# Side-chain swaps in a minibinder against a fungal xylanase

The target was endo-1,4-beta-xylanase 1 from Leucoagaricus gongylophorus.

Target sequence: LPMNTTEPEDFSILSRSGTPSSTGYSNGYYYSWWTDGAAQATYANGGGGQYSLNWSGNNGNLVGGKGWNPGFNGRVIQYSGTYQPNGNSYLSVYGWTLNPLIEYYIVESYGSYNPSSAAARKGSVNCDGANYDILTTTRYNEPSINGTQTFQQFWSVRNPKKNPGGSISGSVSTGCHFTAWGNLGMNLGSTWNYQIVATEGYQSSGFSSITVA

Starting binder sequence: RIMPLMDEEAREVKDKEFKLFKKENGMEDAELLLLSYAKQDDGSIKFKLIFEFEDELYKYKFRYR

Co-folded model of the target and the binder:
Amino acid sequence: LPMNTTEPEDFSILSRSGTPSSTGYSNGYYYSWWTDGAAQATYANGGGGQYSLNWSGNNGNLVGGKGWNPGFNGRVIQYSGTYQPNGNSYLSVYGWTLNPLIEYYIVESYGSYNPSSAAARKGSVNCDGANYDILTTTRYNEPSINGTQTFQQFWSVRNPKKNPGGSISGSVSTGCHFTAWGNLGMNLGSTWNYQIVATEGYQSSGFSSITVA
Amino acid sequence: RIMPLMDEEAREVKDKEFKLFKKENGMEDAELLLLSYAKQDDGSIKFKLIFEFEDELYKYKFRYR
């Protein structure tokens, strides 16, 4: 067989699955629901700061949740509910800045894949009575709130994670994380986009019902 | 987003192949939504791309040897 060559295997149009991507406001909270269209997922806004998410089929990528737009440096975020991933999933304070474009995560819990394993730890911080590992990763020509871009991702990953599979709750002092990131040279952009408590799934299944305050 | 991180070889292959694919199909404005790849026992790499073009969703799978 020839080496250093590519061989097409499949090229097809896909039917979109699940709740279409959208953003907006629900009961005074900003929400963002994003999916690649391949995920079998139902996202629903409920009362107050509540949202629910059912996803299945172990296919595609999805991220949804409620919070604020713009985000705020130093917001203290409360969340509670049920988080039941089956496979690769995160429950995070999740958001974006521009100038530069940064996708950031404060990961409270996760399923089968620990996101802190993606890179060498740059440092750690104790916030809200828990330790978090701090790291960065880079995305090259990948989806963002500003189309296909190259950008850094900033992470705080709770170690140990909060246990998935049932009831979950927490308080996240974002300023504690953002200050620690800055002290490590991880500089968020000057323009705040959304900042939500999000459930993310990747080629997995699960259920999440989270109330944000 | 969770999408898997790529080593340099896989990234170079994906970027080159997707650029060529878009040119050959008149889809230069396509927006990549999902990427996955897996190294095979025989040393090849399988790729799966999901992208959007003119409000349609597409899947493109290819193998690199």

Every structure and binding effect described here was computed rather than measured.

## 1. Y64E

The starting binder was the first template, the running best on which each variant was built. Its Tyr64, in the third strand, lay along target Asn4, Thr5 and Thr6 and hydrogen-bonded to Asn4. When Y64E was made, predicted binding went down, and the swap was dropped.

Glu64 formed a hydrogen bond to target Thr6 but lost the packing and the Asn4 bond. A flexible, charged side chain probably could not replace a ring lying against this target strand.

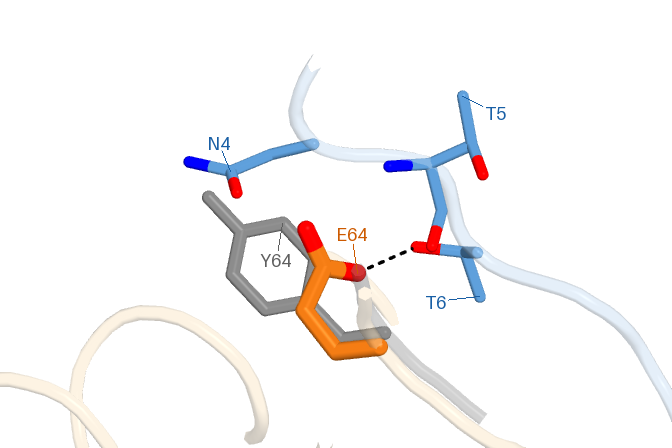
Y64E beside target Asn4, Thr5 and Thr6, with the old side chain in gray, the new one in orange and target residues in blue. Here and below, any dashes link polar atoms that lie close in one sampled model; some don't hold up in repeat predictions, and the text doesn't count them.

## 2. L32I

Binder Leu32, in the first strand, only grazed target Asn141, Pro143 and Thr148. With L32I applied, modelled binding stayed flat, and the template was kept.

Ile32 rested against target Pro143 and made a backbone hydrogen bond to Thr148. Exchanging similar hydrophobic side chains at a lightly engaged position apparently mattered little.

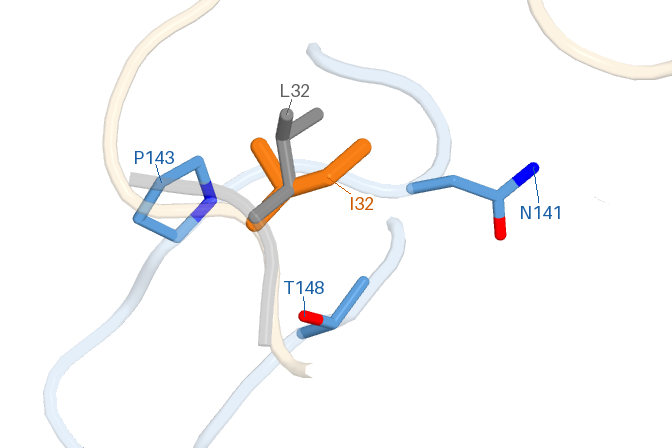
L32I with target Asn141, Pro143 and Thr148.

## 3. D55N

Asp55, in a binder loop, made marginal contact with target Arg16. Carrying D55N, the binder was predicted to bind like the template, so Asp55 stayed.

Asn55 made a backbone hydrogen bond to Arg16. The negative charge seemed dispensable, perhaps because binder Glu52 already formed a salt bridge with that arginine.

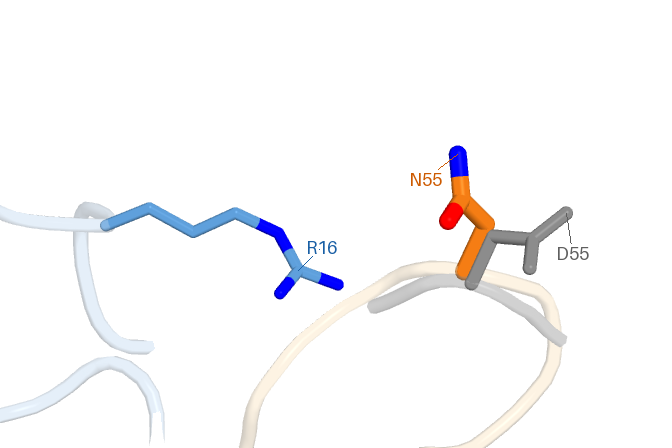
D55N with target Arg16.

## 4. M27V

M27V shortened a binder loop residue that leaned on target Phe11. The computed verdict was a slight loss, and Met27 was retained.

Val27 had no lasting contact with the target, although binder Phe51 now touched Phe11. Valine probably lacked methionine's reach toward the ring.

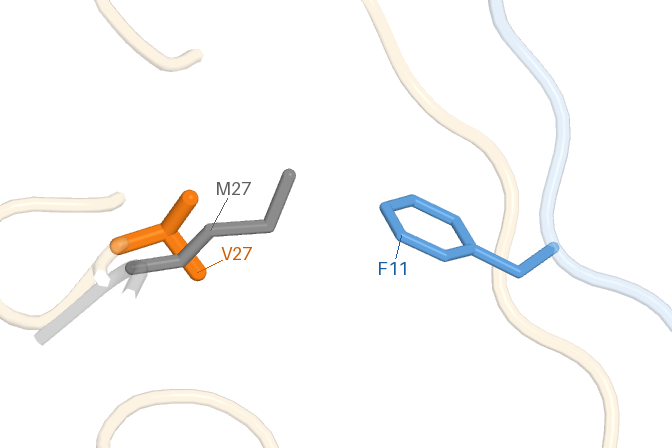
M27V with target Phe11.

## 5. I50E

Ile50, in the binder's second strand, sat against target Leu14. When I50E was made, predicted binding probably went down, and the template was left alone.

Glu50 still touched Leu14 but brought its negative charge close to target Asp36. Repulsion, together with a less hydrophobic partner for the leucine, would account for a loss.

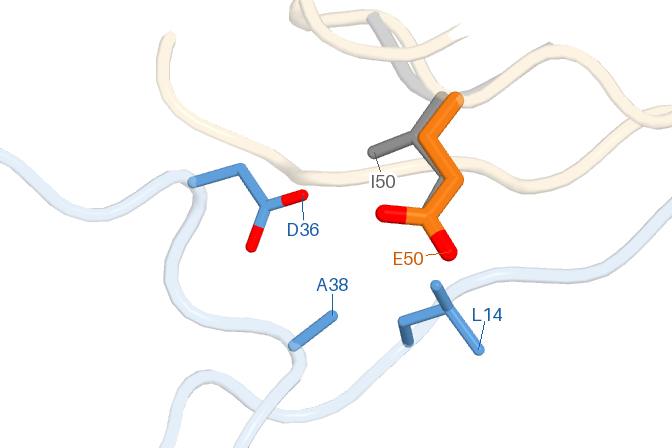
I50E with target Leu14, Asp36 and Ala38.

## 6. M3G, F21V and Y64F

Met3, in the binder's N-terminal loop, touched target Glu142 and Pro143 and made a backbone hydrogen bond to Arg139. Phe21, in the binder's helix, met target Phe11, while binder Tyr64 covered target Asn4 to Thr6 and bonded to Asn4. With M3G, F21V and Y64F applied together, predicted binding went up, and this variant became the template.

Gly3 kept the backbone bond without methionine's packing, Val21 still reached Phe11, and Phe64 kept the ring contacts without the Asn4 bond. Binder Asn25 and Phe51 also closed on target Phe11, and binder Lys14 bonded to the backbone of target Asn141. Smaller side chains may have let their neighbours settle closer, but no single swap could be credited.

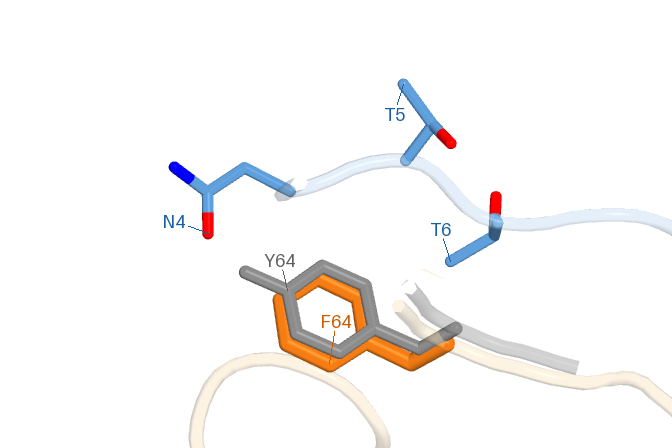
Y64F with target Asn4, Thr5 and Thr6.

## 7. L34S

Leu34, in the binder's first strand, lay against target Asp36 and Tyr202. Carrying L34S, the binder was predicted to bind better than the template, and the swap was carried forward.

Ser34 gave up Tyr202 but stayed against target Asp36 and hydrogen-bonded to it, while binder Leu35 gained contact with target Glu142. A small hydroxyl group likely suited the aspartate's carboxylate better than a hydrocarbon did.

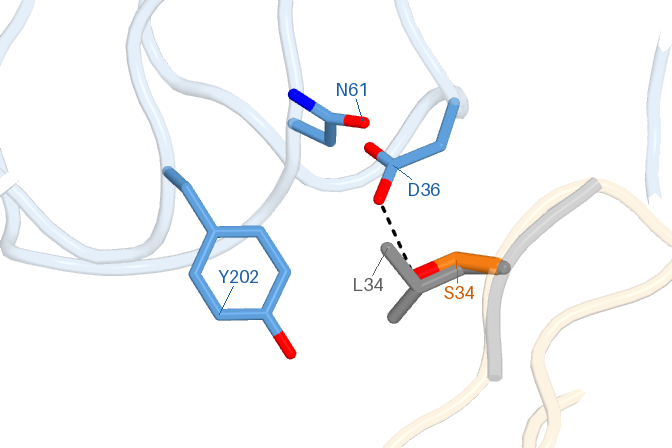
L34S with target Asp36, Asn61 and Tyr202.

## 8. S36D

S36D altered the same binder strand, where Ser36 only brushed target Tyr202 and Gln203. The predicted verdict was a gain, and the variant became the template.

The binder's new Asp36 hydrogen-bonded to both of those target residues. Aspartate reaches farther than serine and accepts hydrogen bonds readily, which probably let it bridge the gap.

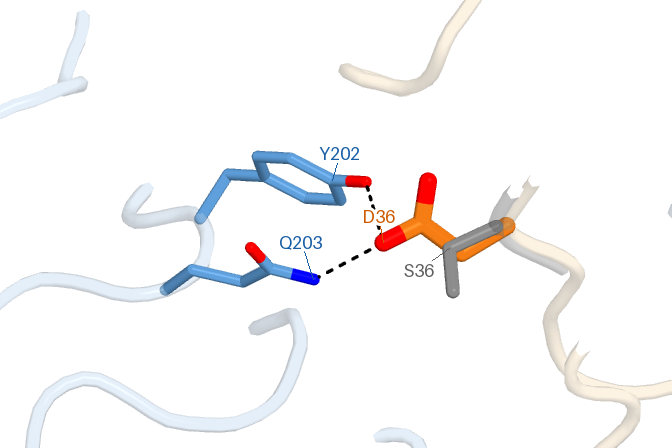
S36D with target Tyr202 and Gln203.

## 9. R63Y

Arg63, in the binder's third strand, paired backbone to backbone with target Glu7 and formed salt bridges with Glu7 and Glu9. When R63Y was made, modelled binding stayed put, and the swap was not adopted.

Tyr63 kept the backbone pairing and lay against Glu9, which found a new salt bridge with binder Lys46. The preserved pairing and substitute charge partner may have offset the missing arginine.

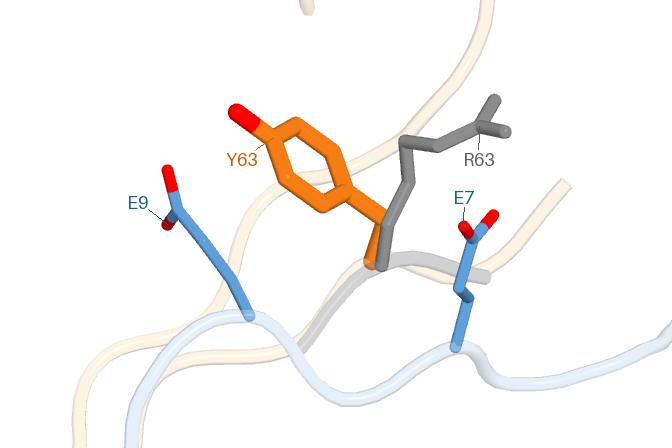
R63Y with target Glu7 and Glu9.

## 10. Q40M

Gln40, in the binder's first strand, had no persistent contact with the target. With Q40M applied, predicted binding stayed flat, and the template stood.

Met40 did not engage the target either, so the position was presumably too far from the interface to matter.

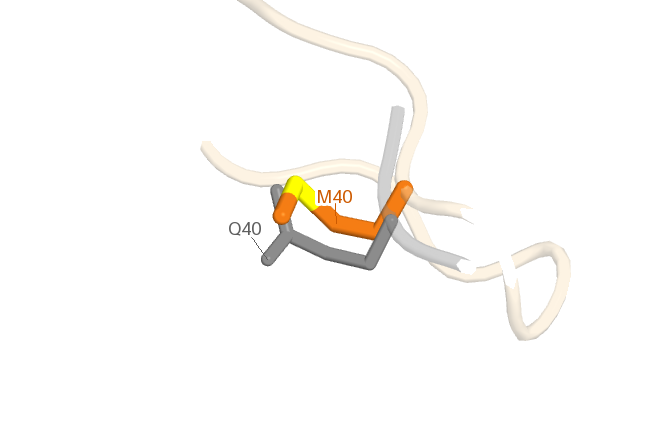
Q40M, with no target residue near enough to be drawn.

## 11. K14R, V21F and F64Y

Lys14, in the binder's helix, hydrogen-bonded to the backbone of target Tyr140 and Asn141. Binder Val21 touched target Phe11, and binder Phe64 lay along target Asn4 to Thr6. Carrying K14R and the reversions V21F and F64Y, the binder was expected to bind like the template, which was kept.

Arg14 held the Tyr140 bond and traded the Asn141 bond for a salt bridge with target Glu142. Tyr64 regained its Asn4 bond, and Phe21 met Phe11 while binder Asn25 and Phe51 lost contact with it. Since undoing F21V and Y64F cost nothing evident, M3G may have driven the gain in variant 6, although K14R and the intervening swaps left that uncertain.

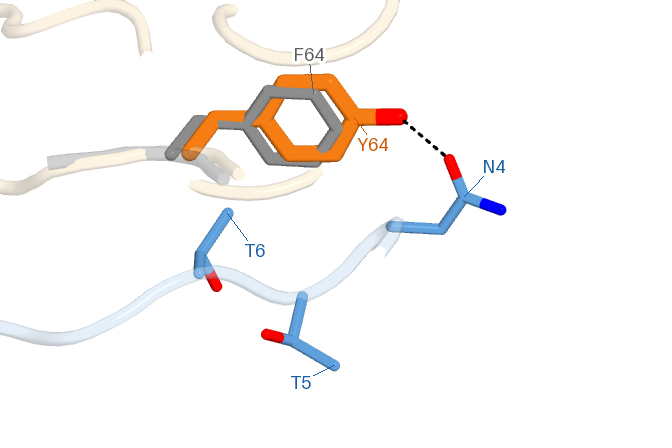
F64Y with target Asn4, Thr5 and Thr6.

## 12. G3N, L5I and N25Q

This variant combined G3N, L5I and N25Q. In the binder's N-terminal loop, Gly3 made a backbone bond to target Arg139, and Leu5 touched target Thr137 and Arg139. Asn25, in the binder's helix, touched target Phe11. The computed verdict was a slight loss, and none of the swaps was kept.

The new residues preserved those contacts, and Asn3 added a hydrogen bond to target Glu142 and contact with Tyr202. Elsewhere, binder Glu17 lost its bond to target Thr6, and binder Val21 left Phe11. The contacts did not single out a cause.

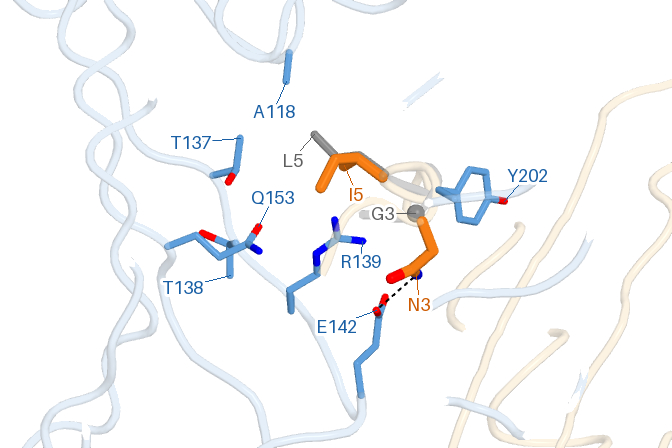
L5I and G3N with nearby target residues, including Thr137, Arg139, Glu142 and Tyr202.

## 13. R1P

Arg1, at the binder's N-terminus, nestled against target Trp34 and Val63, with backbone hydrogen bonds to Glu103, Tyr105 and Arg139. When R1P was made, predicted binding went down, and Arg1 stayed.

Of those partners, Pro1 kept only Trp34. Proline's short ring ties back onto its own backbone nitrogen, which probably both spoiled the bonding geometry and left the site underfilled.

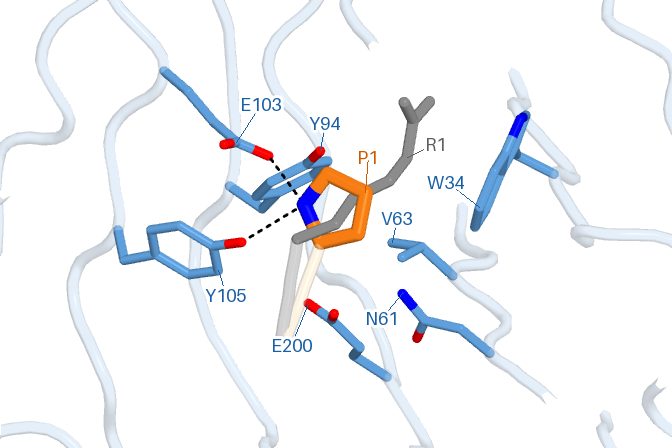
R1P with surrounding target residues, including Trp34, Val63, Glu103 and Tyr105.

## 14. R1W, D55W and L57Q

Binder Arg1 had the contacts just described, and binder Asp55 made a backbone bond from its loop to target Arg16. Leu57, in the binder's third strand, paired with the backbone of target Leu14 and touched Arg16 and Gly37. With R1W, D55W and L57Q applied, modelled binding went down, and the variant was set aside.

Trp1 kept the backbone bonds, added another to target Gln153, and touched target Trp34, Trp96, Glu103 and Ser144. Gln57 kept the pairing and hydrogen-bonded to Arg16, but Trp55 made no stable contact, and binder Glu52 lost its salt bridge with Arg16. That broken bridge, or the removal of arginine's charge near target Glu103, may have outweighed the added contacts, but the swaps could not be separated.

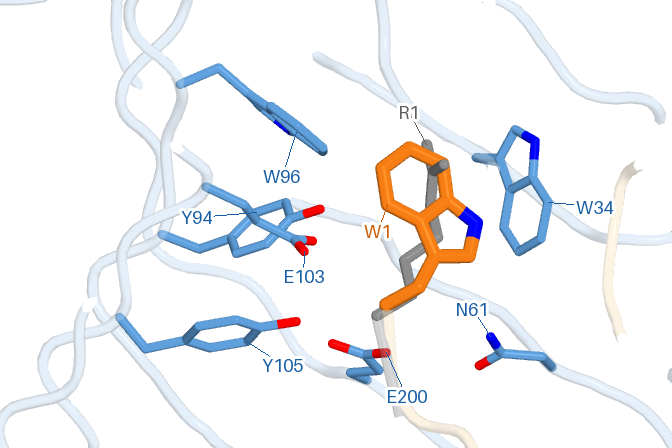
R1W with surrounding target residues, including Trp34, Trp96, Glu103 and Tyr105.

## 15. F64Y

Phe64, in the binder's third strand, covered target Asn4, Thr5 and Thr6. Carrying F64Y alone, the binder was predicted to bind like the template, and Phe64 remained.

Tyr64 kept the packing and restored the hydrogen bond to Asn4. Taken with Y64E, this suggested that the ring mattered and the hydroxyl added little.

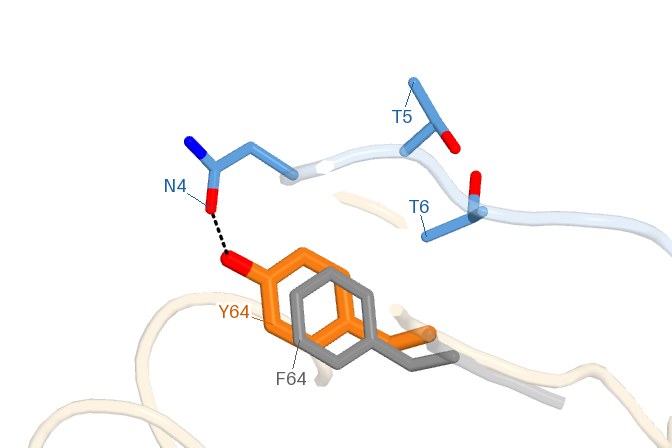
F64Y with target Asn4, Thr5 and Thr6.

## The best design and what the target wanted

Variant 8 was the best overall, carrying M3G, F21V, L34S, S36D and Y64F. It was predicted to bind far better than the starting binder, and its interface was modelled with confidence.

Final binder sequence: RIGPLMDEEAREVKDKEFKLVKKENGMEDAELLSLDYAKQDDGSIKFKLIFEFEDELYKYKFRFR

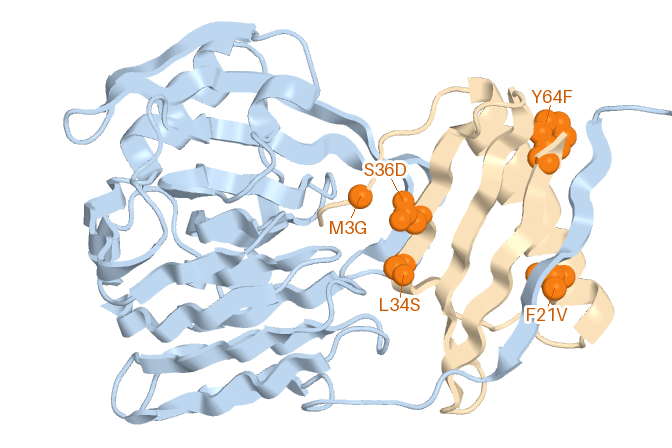
The final complex, with the target in pale blue, the binder in pale orange and side chains that differ from the start as orange spheres.

The predictions favored a binder whose third strand, from Leu57 to Arg65, paired with the target's backbone between Thr5 and Leu14, and whose N-terminus reached target Trp34, Glu103, Tyr105 and Arg139. On the binder, they favored arginine at position 1, an aromatic ring at 64, methionine's reach at 27 beside target Phe11, and probably a hydrophobic residue at 50 against target Leu14. The gains traced to single swaps came from matching polar partners: serine at binder 34 for target Asp36, and aspartate at binder 36 for target Tyr202 and Gln203. Glycine at binder 3 may have helped but was never tested alone.

Binder positions 32, 40, 55 and 63 tolerated the single swaps tried without predicted benefit, and an extra hydrogen bond did not by itself ensure a gain. The predictions argued against proline at binder position 1, glutamate at 64 and probably at 50, and, mildly, a short side chain at 27.